# Minibinder mutations against a Paenibacillus hemerythrin-like domain-containing protein

Target, a hemerythrin-like domain-containing protein from Paenibacillus: MSTITVERLPYAAMDPGSQLSDALYYLKQQHEFLEADLLELQMLARGIGATGSRDSLKTDLHQLKVRAERFLKFFQQYQQDEQETLFPIVDLYTGDKMGPTAVMKQEYNMAVHNLRLFFQALKEDSQTLDPLCAKRSVSHVLQSCFILLEHMRKEKEWVFPLAEQMLTDIEQFYS

Starting binder: DEFEKDPKKYRKELAKLLKSIEKLYQELIENADDEELQRILFKLQDPVFDEFFKVWMKFIKEFRKERRRRRKKRRRKRR

The predicted pose of the binder on its target:
């Protein structure tokens, strides 16, 4: 699914309900893509060490690093898009910045911290590939995946339904 | 009923619930190496998030009512 192109003049002329609907549709599409990518990252991490070969361990850890770096870039963009599109619309209707965004930032910071621990551990153990250190490094990715999967579940269960309720209120107002 | 007349009461309750969530996150940070405790702490967030969601839905409903009242007053004043 390609990114929706947003023209600034039509958006400035559109009512708030249409702006929220476009933002929510875009974010839900990105959420589905990211959730699938995150589950693949988790599966890759869980598979490391299954063969027992030290040669494959180095290759597998490098693959995990590359996938985690790519995932992090996509997730950072998603968080930025959320903050630039959805949250301002929510703030406009409430008049204040509300707690769900603060919680989402904390979960993101925890997940990024775990990924940074993984990246740091790979730098320090690049030559020796100690299996116990490798297992500890992979556990940082697994913890980040757990945190982010819980994060995305909260978006599905609370944030998106809240936005959908706002759309319903806006539609009744303009009917 | 008192809740409907005082929007600052919604904000106070939301701040209290957010503070509870922040305490749980502080415990998660302090116990980063205990995966079982982290799973328990994340699960303990669910009832706090459910209550936060309920209060926030009430706040949004009252915010919409107040906005309608302000629009009616502004139309009358500008005549």
């Amino acid at each position: 699914m390609s990114t929706i192109t947003v023209e600034r003049l039509p958006y400035a002329a559109m009512d708030p309900g249409s702006q929220l609907s476009d933002a929510l549709y875009y974010l839900k599409q990105q959420h589905e893509f990211l959730e699938a990518d995150l589950l693949e990252l988790q599966m890759l991490a869980r598979g490391i060490g299954a063969t027992g070969s030290r040669d494959s361990l180095k290759t597998d850890l490098h693959q995990l690093k590359v996938r985690a770096e790519r995932f992090l870039k996509f997730f950072q963009q998603y968080q930025q898009d959320e903050q630039e599109t959805l949250f301002p619309i929510v703030d406009l209707y409430t008049g204040d910045k509300m707690g769900p965004t603060a919680v989402m930032k904390q979960e993101y910071n925890m997940a990024v911290h775990n990924l940074r621990l993984f990246f740091q551990a790979l730098k320090e153990d690049s030559q020796t590939l100690d299996p116990l250190c490798a297992k500890r490094s992979v556990s940082h990715v697994l913890q980040s995946c757990f945190i982010l999967l819980e994060h995305m579940r909260k978006e599905k269960e609370w944030v998106f339904p809240l936005a959908e309720q706002m759309l319903t209120d806006i539609e009744q107002f303009y009917s | 009923d008192e809740f409907e007349k005082d929007p600052k009461k919604y904000r106070k309750e939301l701040a209290k619930l957010l503070k509870s969530i922040e305490k749980l996150y502080q415990e998660l940070i302090e116990n980063a190496d205990d995966e079982e405790l982290q799973r328990i702490l994340f699960k303990l967030q669910d009832p706090v998030f459910d209550e936060f969601f309920k209060v926030w839905m009430k706040f949004i409903k009252e915010f919409r009512k107040e906005r309608r009242r302000r629009r009616k007053k502004r139309r009358r004043k500008r005549r």

All structures and binding outcomes here come from computation, not from experiment.

## Contacts around target D96 and V103

Step 1 makes R11N and L28E in the binder's first helix. R11 forms a salt bridge with target D96, and L28 rests against target M110. The variant is flagged as probably looser than the running best, still the starting design. It cannot be placed reliably, so its contacts are unknown. Losing a charge pair may contribute, as may putting a carboxylate beside methionine.

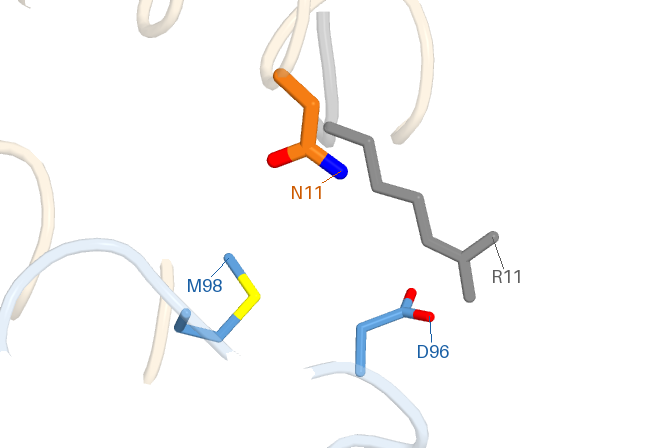
R11N near target D96 and M98, with the variant laid onto the earlier pose (old side chain gray, new one orange, target residues blue). Here and below, any dashes link polar atoms that lie close in one sampled model; some don't hold up in repeat predictions, and the text doesn't count them.

Step 2 combines L18R and F52Y. Binder L18 touches target V103, while F52, in helix 2, lies over target G99 and P100. With these mutations, the modelled complex seems more loosely bound, and its geometry is uncertain. Both add polar groups at largely nonpolar contacts, which may be costly.

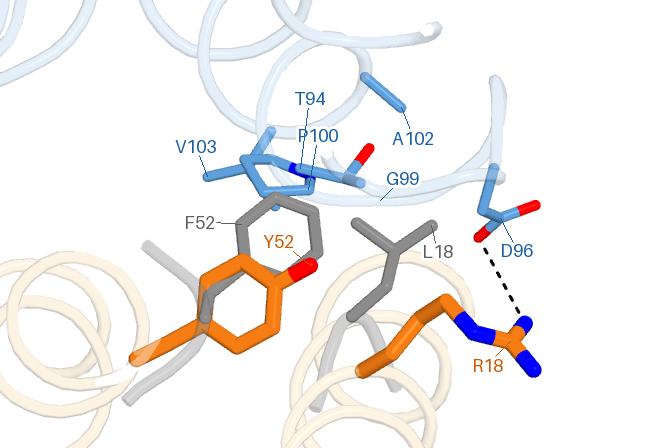
L18R and F52Y, with target residues including G99, P100 and V103.

Step 3 pairs R11N with F49V, replacing the partner of target D96 and a ring that touches target V103, K154 and W158. The binder is predicted to hold the target less firmly, and no dependable arrangement emerges. Valine is probably too short to span that patch, although R11N could also be responsible.

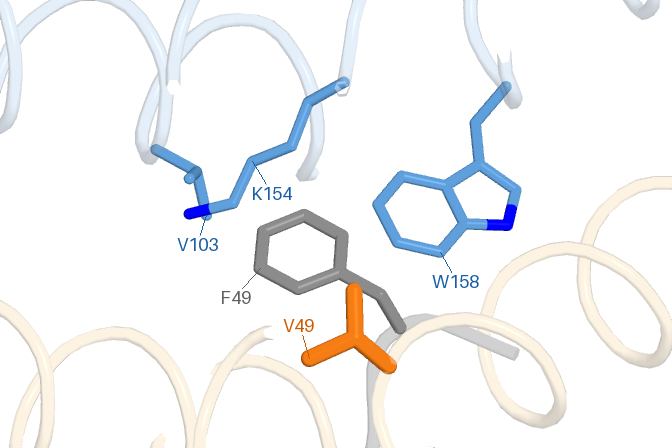
F49V near target V103, K154 and W158, with the variant laid onto the earlier pose.

## The target's W158 and F146 patches

Step 4 introduces A32W in the binder's loop and M57F in helix 2. A32 has no persistent target contact, and M57 touches target L162 and Q165. Of the running best and the variant, the better predicted binder is the variant, by a wide margin, and both mutations are carried forward.

F57 meets target W158, P161 and L162, a nonpolar surface that plausibly suits a flat ring. W32 makes no lasting contact at this stage. The binder also shifts: its L18 reaches target P100 and its K19 reaches target M98, while its Y25 loses a hydrogen bond to target E107. The gain therefore cannot be assigned to the new ring alone.

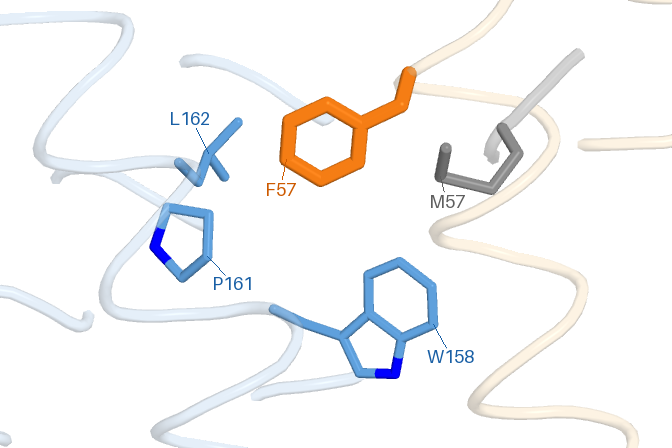
M57F beside target W158, P161 and L162, with the old binder laid onto the new pose.

Step 5 makes D46S and F49A. Binder D46 forms a salt bridge with target K154 but also sits near the like-charged target E107 and E150. F49 now contacts target P100, M104, K154 and W158. The binder ends up with far worse predicted binding and no well-defined position. Any relief from charge repulsion is apparently outweighed by losing the salt bridge, the ring or both.

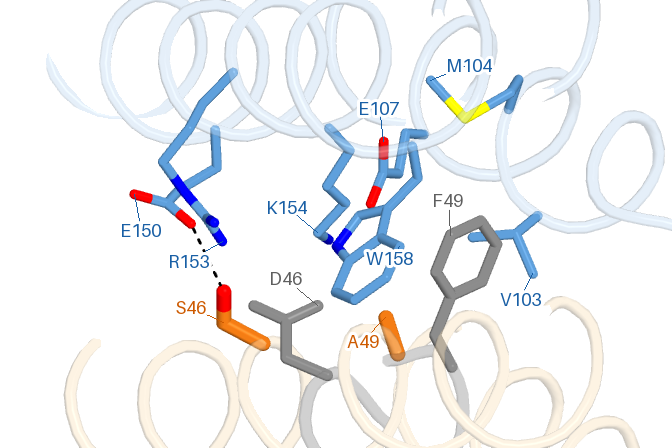
D46S and F49A, with target residues including E107, E150, K154 and W158.

Step 6 tests F42Y and K54R. Binder F42 sits among target E107, F146, I147 and E150, and K54 leans on target W158. The variant complex is expected to be much less tightly bound than the running best. Both changes are chemically conservative, and without a trustworthy structure the size of the loss is unexplained.

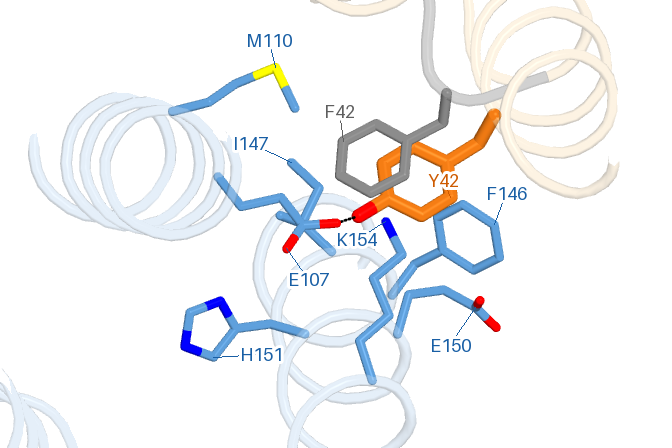
F42Y, with target residues including E107, F146, I147 and E150.

Step 7 takes F42Y again, now with K19Q. Binder K19 forms a salt bridge with target D96 and touches target M98. This pair is flagged as probably looser than the running best. Q19 keeps the M98 contact but loses the charge pair, and Y42 keeps target E107, F146 and I147 but loses E150. Both tyrosine variants fare poorly, suggesting that the site disfavors an added hydroxyl, though neither isolates it.

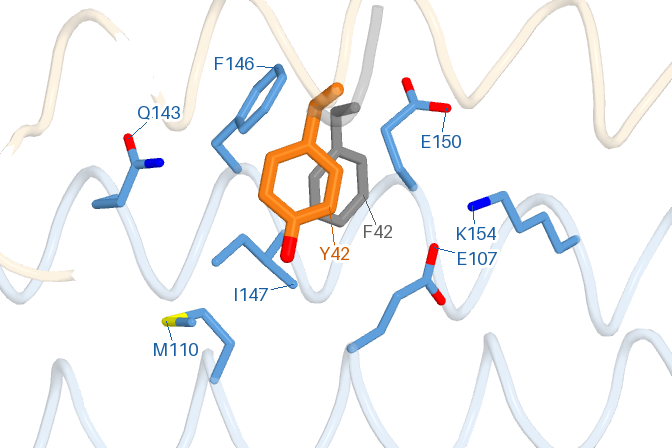
F42Y among target residues including F146, I147 and E150.

## Binder helix 1 and the target's Y93 face

Step 8 combines K19Y with R67N, changing the binder's partner for target D96 and M98 and an arginine that only grazes target Q172. With these mutations, the modelled complex seems far more loosely bound, and the binder's placement is unresolved. Tyrosine, like glutamine before it, cannot form a salt bridge with D96. That may matter, but the larger loss here has no clear explanation.

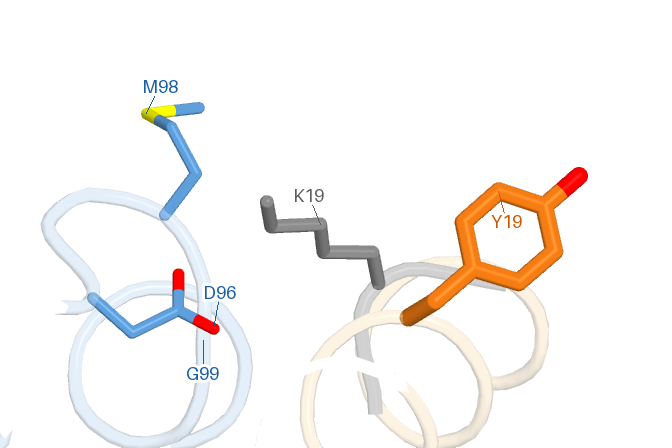
K19Y near target D96, M98 and G99, with the variant laid onto the earlier pose.

Step 9 makes Y25R and W56M. Binder Y25 lies against target Q106 and M110, and W56 against target Y93 and L162. The binder is predicted to hold the target more firmly, and this variant becomes the running best.

R25 runs along target A102, V103 and Q106, with a backbone hydrogen bond to Q106. M56 retains target Y93 and L162 and adds T94. Elsewhere, binder F42 regains target M110, while binder L18 loses target P100 and V103. The two flexible side chains may fit this surface more easily than the rings did, with arginine contributing through its long aliphatic stem.

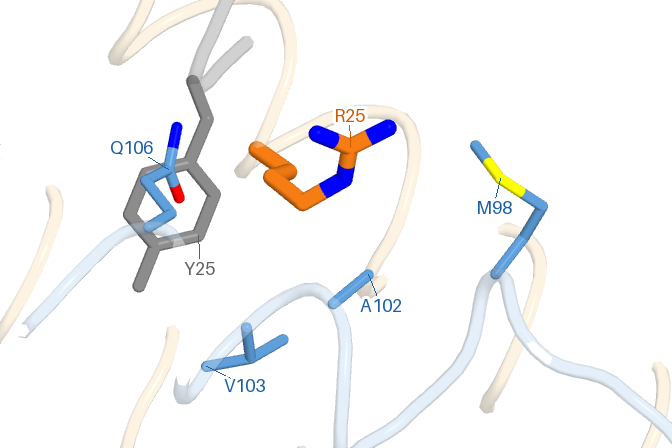
Y25R with target M98, A102, V103 and Q106, the old binder laid onto the new pose.

Step 10 introduces F53K and I60F. Binder F53 contacts target P100 and W158, and I60 contacts target Y93 and Q165. Of the two designs, the running best is by far the better predicted binder. K53 still touches W158 and hydrogen-bonds to the backbone of target E157, but gives up P100. F60 keeps the old contacts and adds target M166. These additions evidently do not compensate, perhaps because lysine puts a charge where a ring covered nonpolar surface.

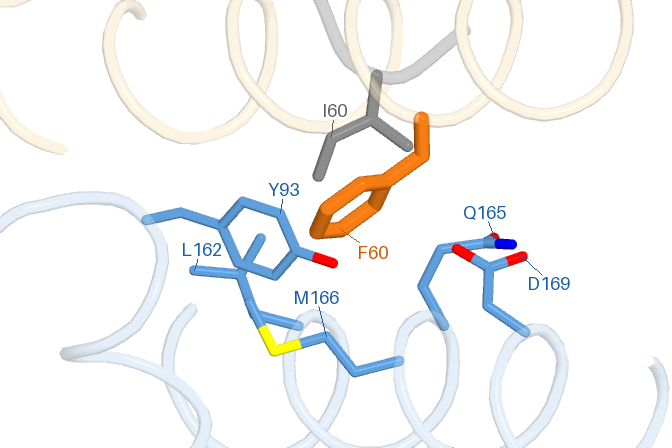
I60F, with target residues including Y93, Q165 and M166.

## Helix 2 along the target's P100 and V103

Step 11 pairs F49A with F57L. Binder F49 spans target P100, V103, M104, K154 and W158, while F57 covers target W158, P161 and L162. The binder ends up binding far worse in the prediction, with no reliable docking. Both mutations remove a ring from beside W158. Every variant that shrinks position 49 has lost ground, which suggests a need for bulk there, although each carries another mutation.

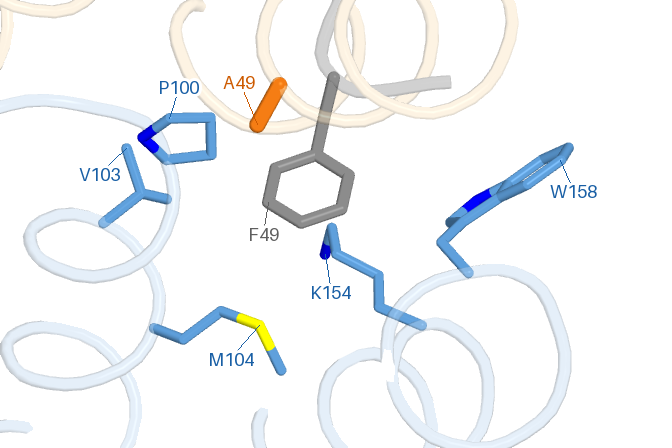
F49A with target P100, V103, M104, K154 and W158.

Step 12 makes Q45L and F52W. Binder Q45 touches target V103, and F52 touches target T94 and P100. The variant complex is predicted to be more tightly bound than the running best, and both mutations are kept.

L45 offers V103 a fully nonpolar partner, and W52 extends to target Y93 while retaining T94 and P100. Binder R64 also gains a hydrogen bond to target Q165, whereas R25 loses its backbone bond to target Q106. Better hydrophobic coverage is a likely reason, from either mutation or both.

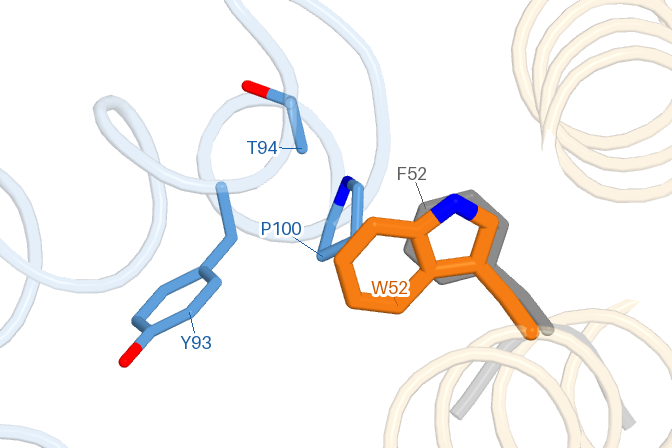
F52W with target Y93, T94 and P100.

Step 13 tests I21V and L45V. Binder I21 rests on target G99, and L45 on target V103. The variant is flagged as probably much looser than the running best. Both valines only brush V103, and binder E22 loses its contact with target M98. Each mutation removes just one carbon, but the shorter side chains probably leave gaps over these small target residues.

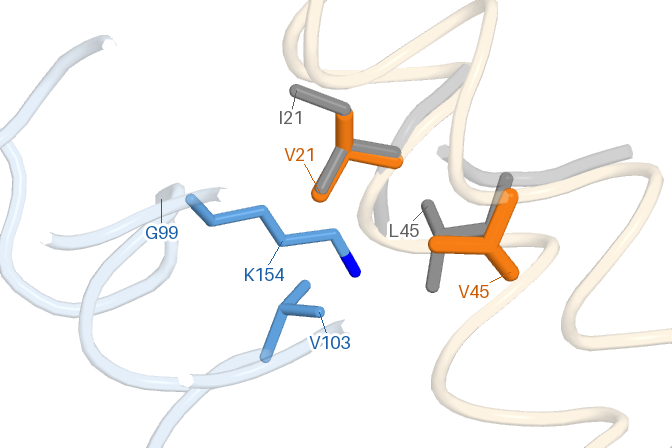
I21V and L45V with target G99, V103 and K154.

## The target's Q165 edge and T94 patch

Step 14 combines E22V and R64K. Binder E22 touches target M98, while R64 hydrogen-bonds to target Q165 and forms a salt bridge with target D169. With these mutations, the modelled complex seems more loosely bound.

K64 preserves the salt bridge but loses Q165, plausibly because lysine lacks the reach and broad hydrogen-bonding head of arginine. V22 meets target V103 and makes a backbone hydrogen bond with target Q106, while binder R25 loses A102 and V103 on the target. This rearrangement may share the cost.

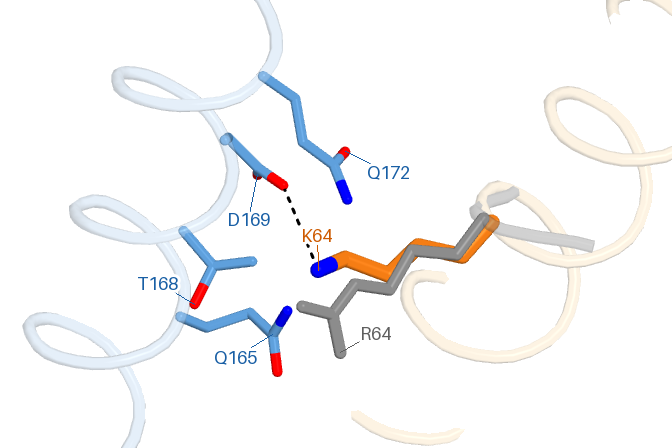
R64K with target Q165, T168, D169 and Q172.

Step 15 makes W52N and M56W. Binder W52 covers target Y93, T94 and P100, and M56 touches Y93. The binder is predicted to hold the target far less firmly, and no credible arrangement is found. Asparagine is probably too small and polar to replace the indole, and restoring tryptophan at position 56 does not rescue the design.

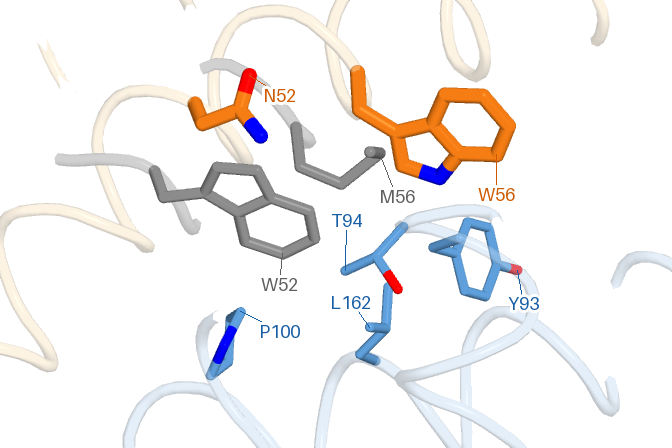
W52N and M56W near target Y93, T94, P100 and L162, with the variant laid onto the earlier pose.

## The whole interface

The best design is the step 12 variant, which carries Y25R, A32W, Q45L, F52W, W56M and M57F. It is predicted to bind far better than the starting design, and its interface is modelled with confidence.

Final binder: DEFEKDPKKYRKELAKLLKSIEKLRQELIENWDDEELQRILFKLLDPVFDEWFKVMFKFIKEFRKERRRRRKKRRRKRR

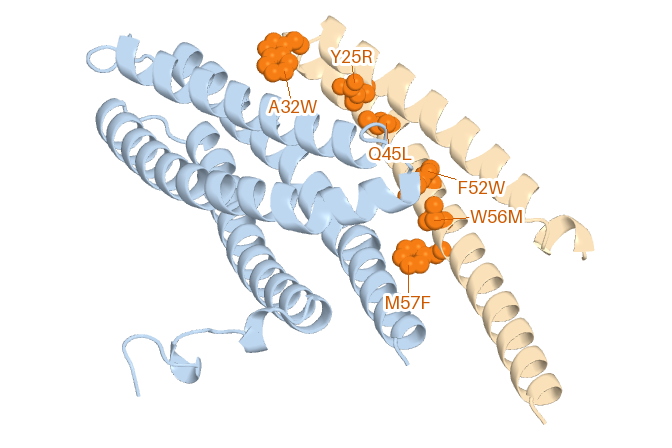
The final complex, with the target pale blue, the binder pale orange and the side chains that differ from the start as orange spheres.

Because the mutations come in pairs, the preferences at single positions are inferences. The predictions favor a broad aromatic face on binder helix 2. F49, F53 and F57 surround target W158, W52 covers target Y93, T94 and P100, and F42 meets target M110, F146 and I147.

Beside these rings, the predictions favor aliphatic side chains with enough reach: binder I21 at target G99, L45 at target V103, and M56 and I60 at target Y93. Binder R25 lies along target A102 and V103. Binder W32, initially without a steady partner, ends up against target N109, M110 and H113. The favored design also pairs binder D46 with target K154, D50 with target R153, and R64 with target Q165 and D169.

The predictions argue against shrinking the aromatic core, adding a charge at position 53 or a hydroxyl at 42, and shortening 21 and 45 to valine. Even conservative swaps such as R64K appear in variants expected to bind less well.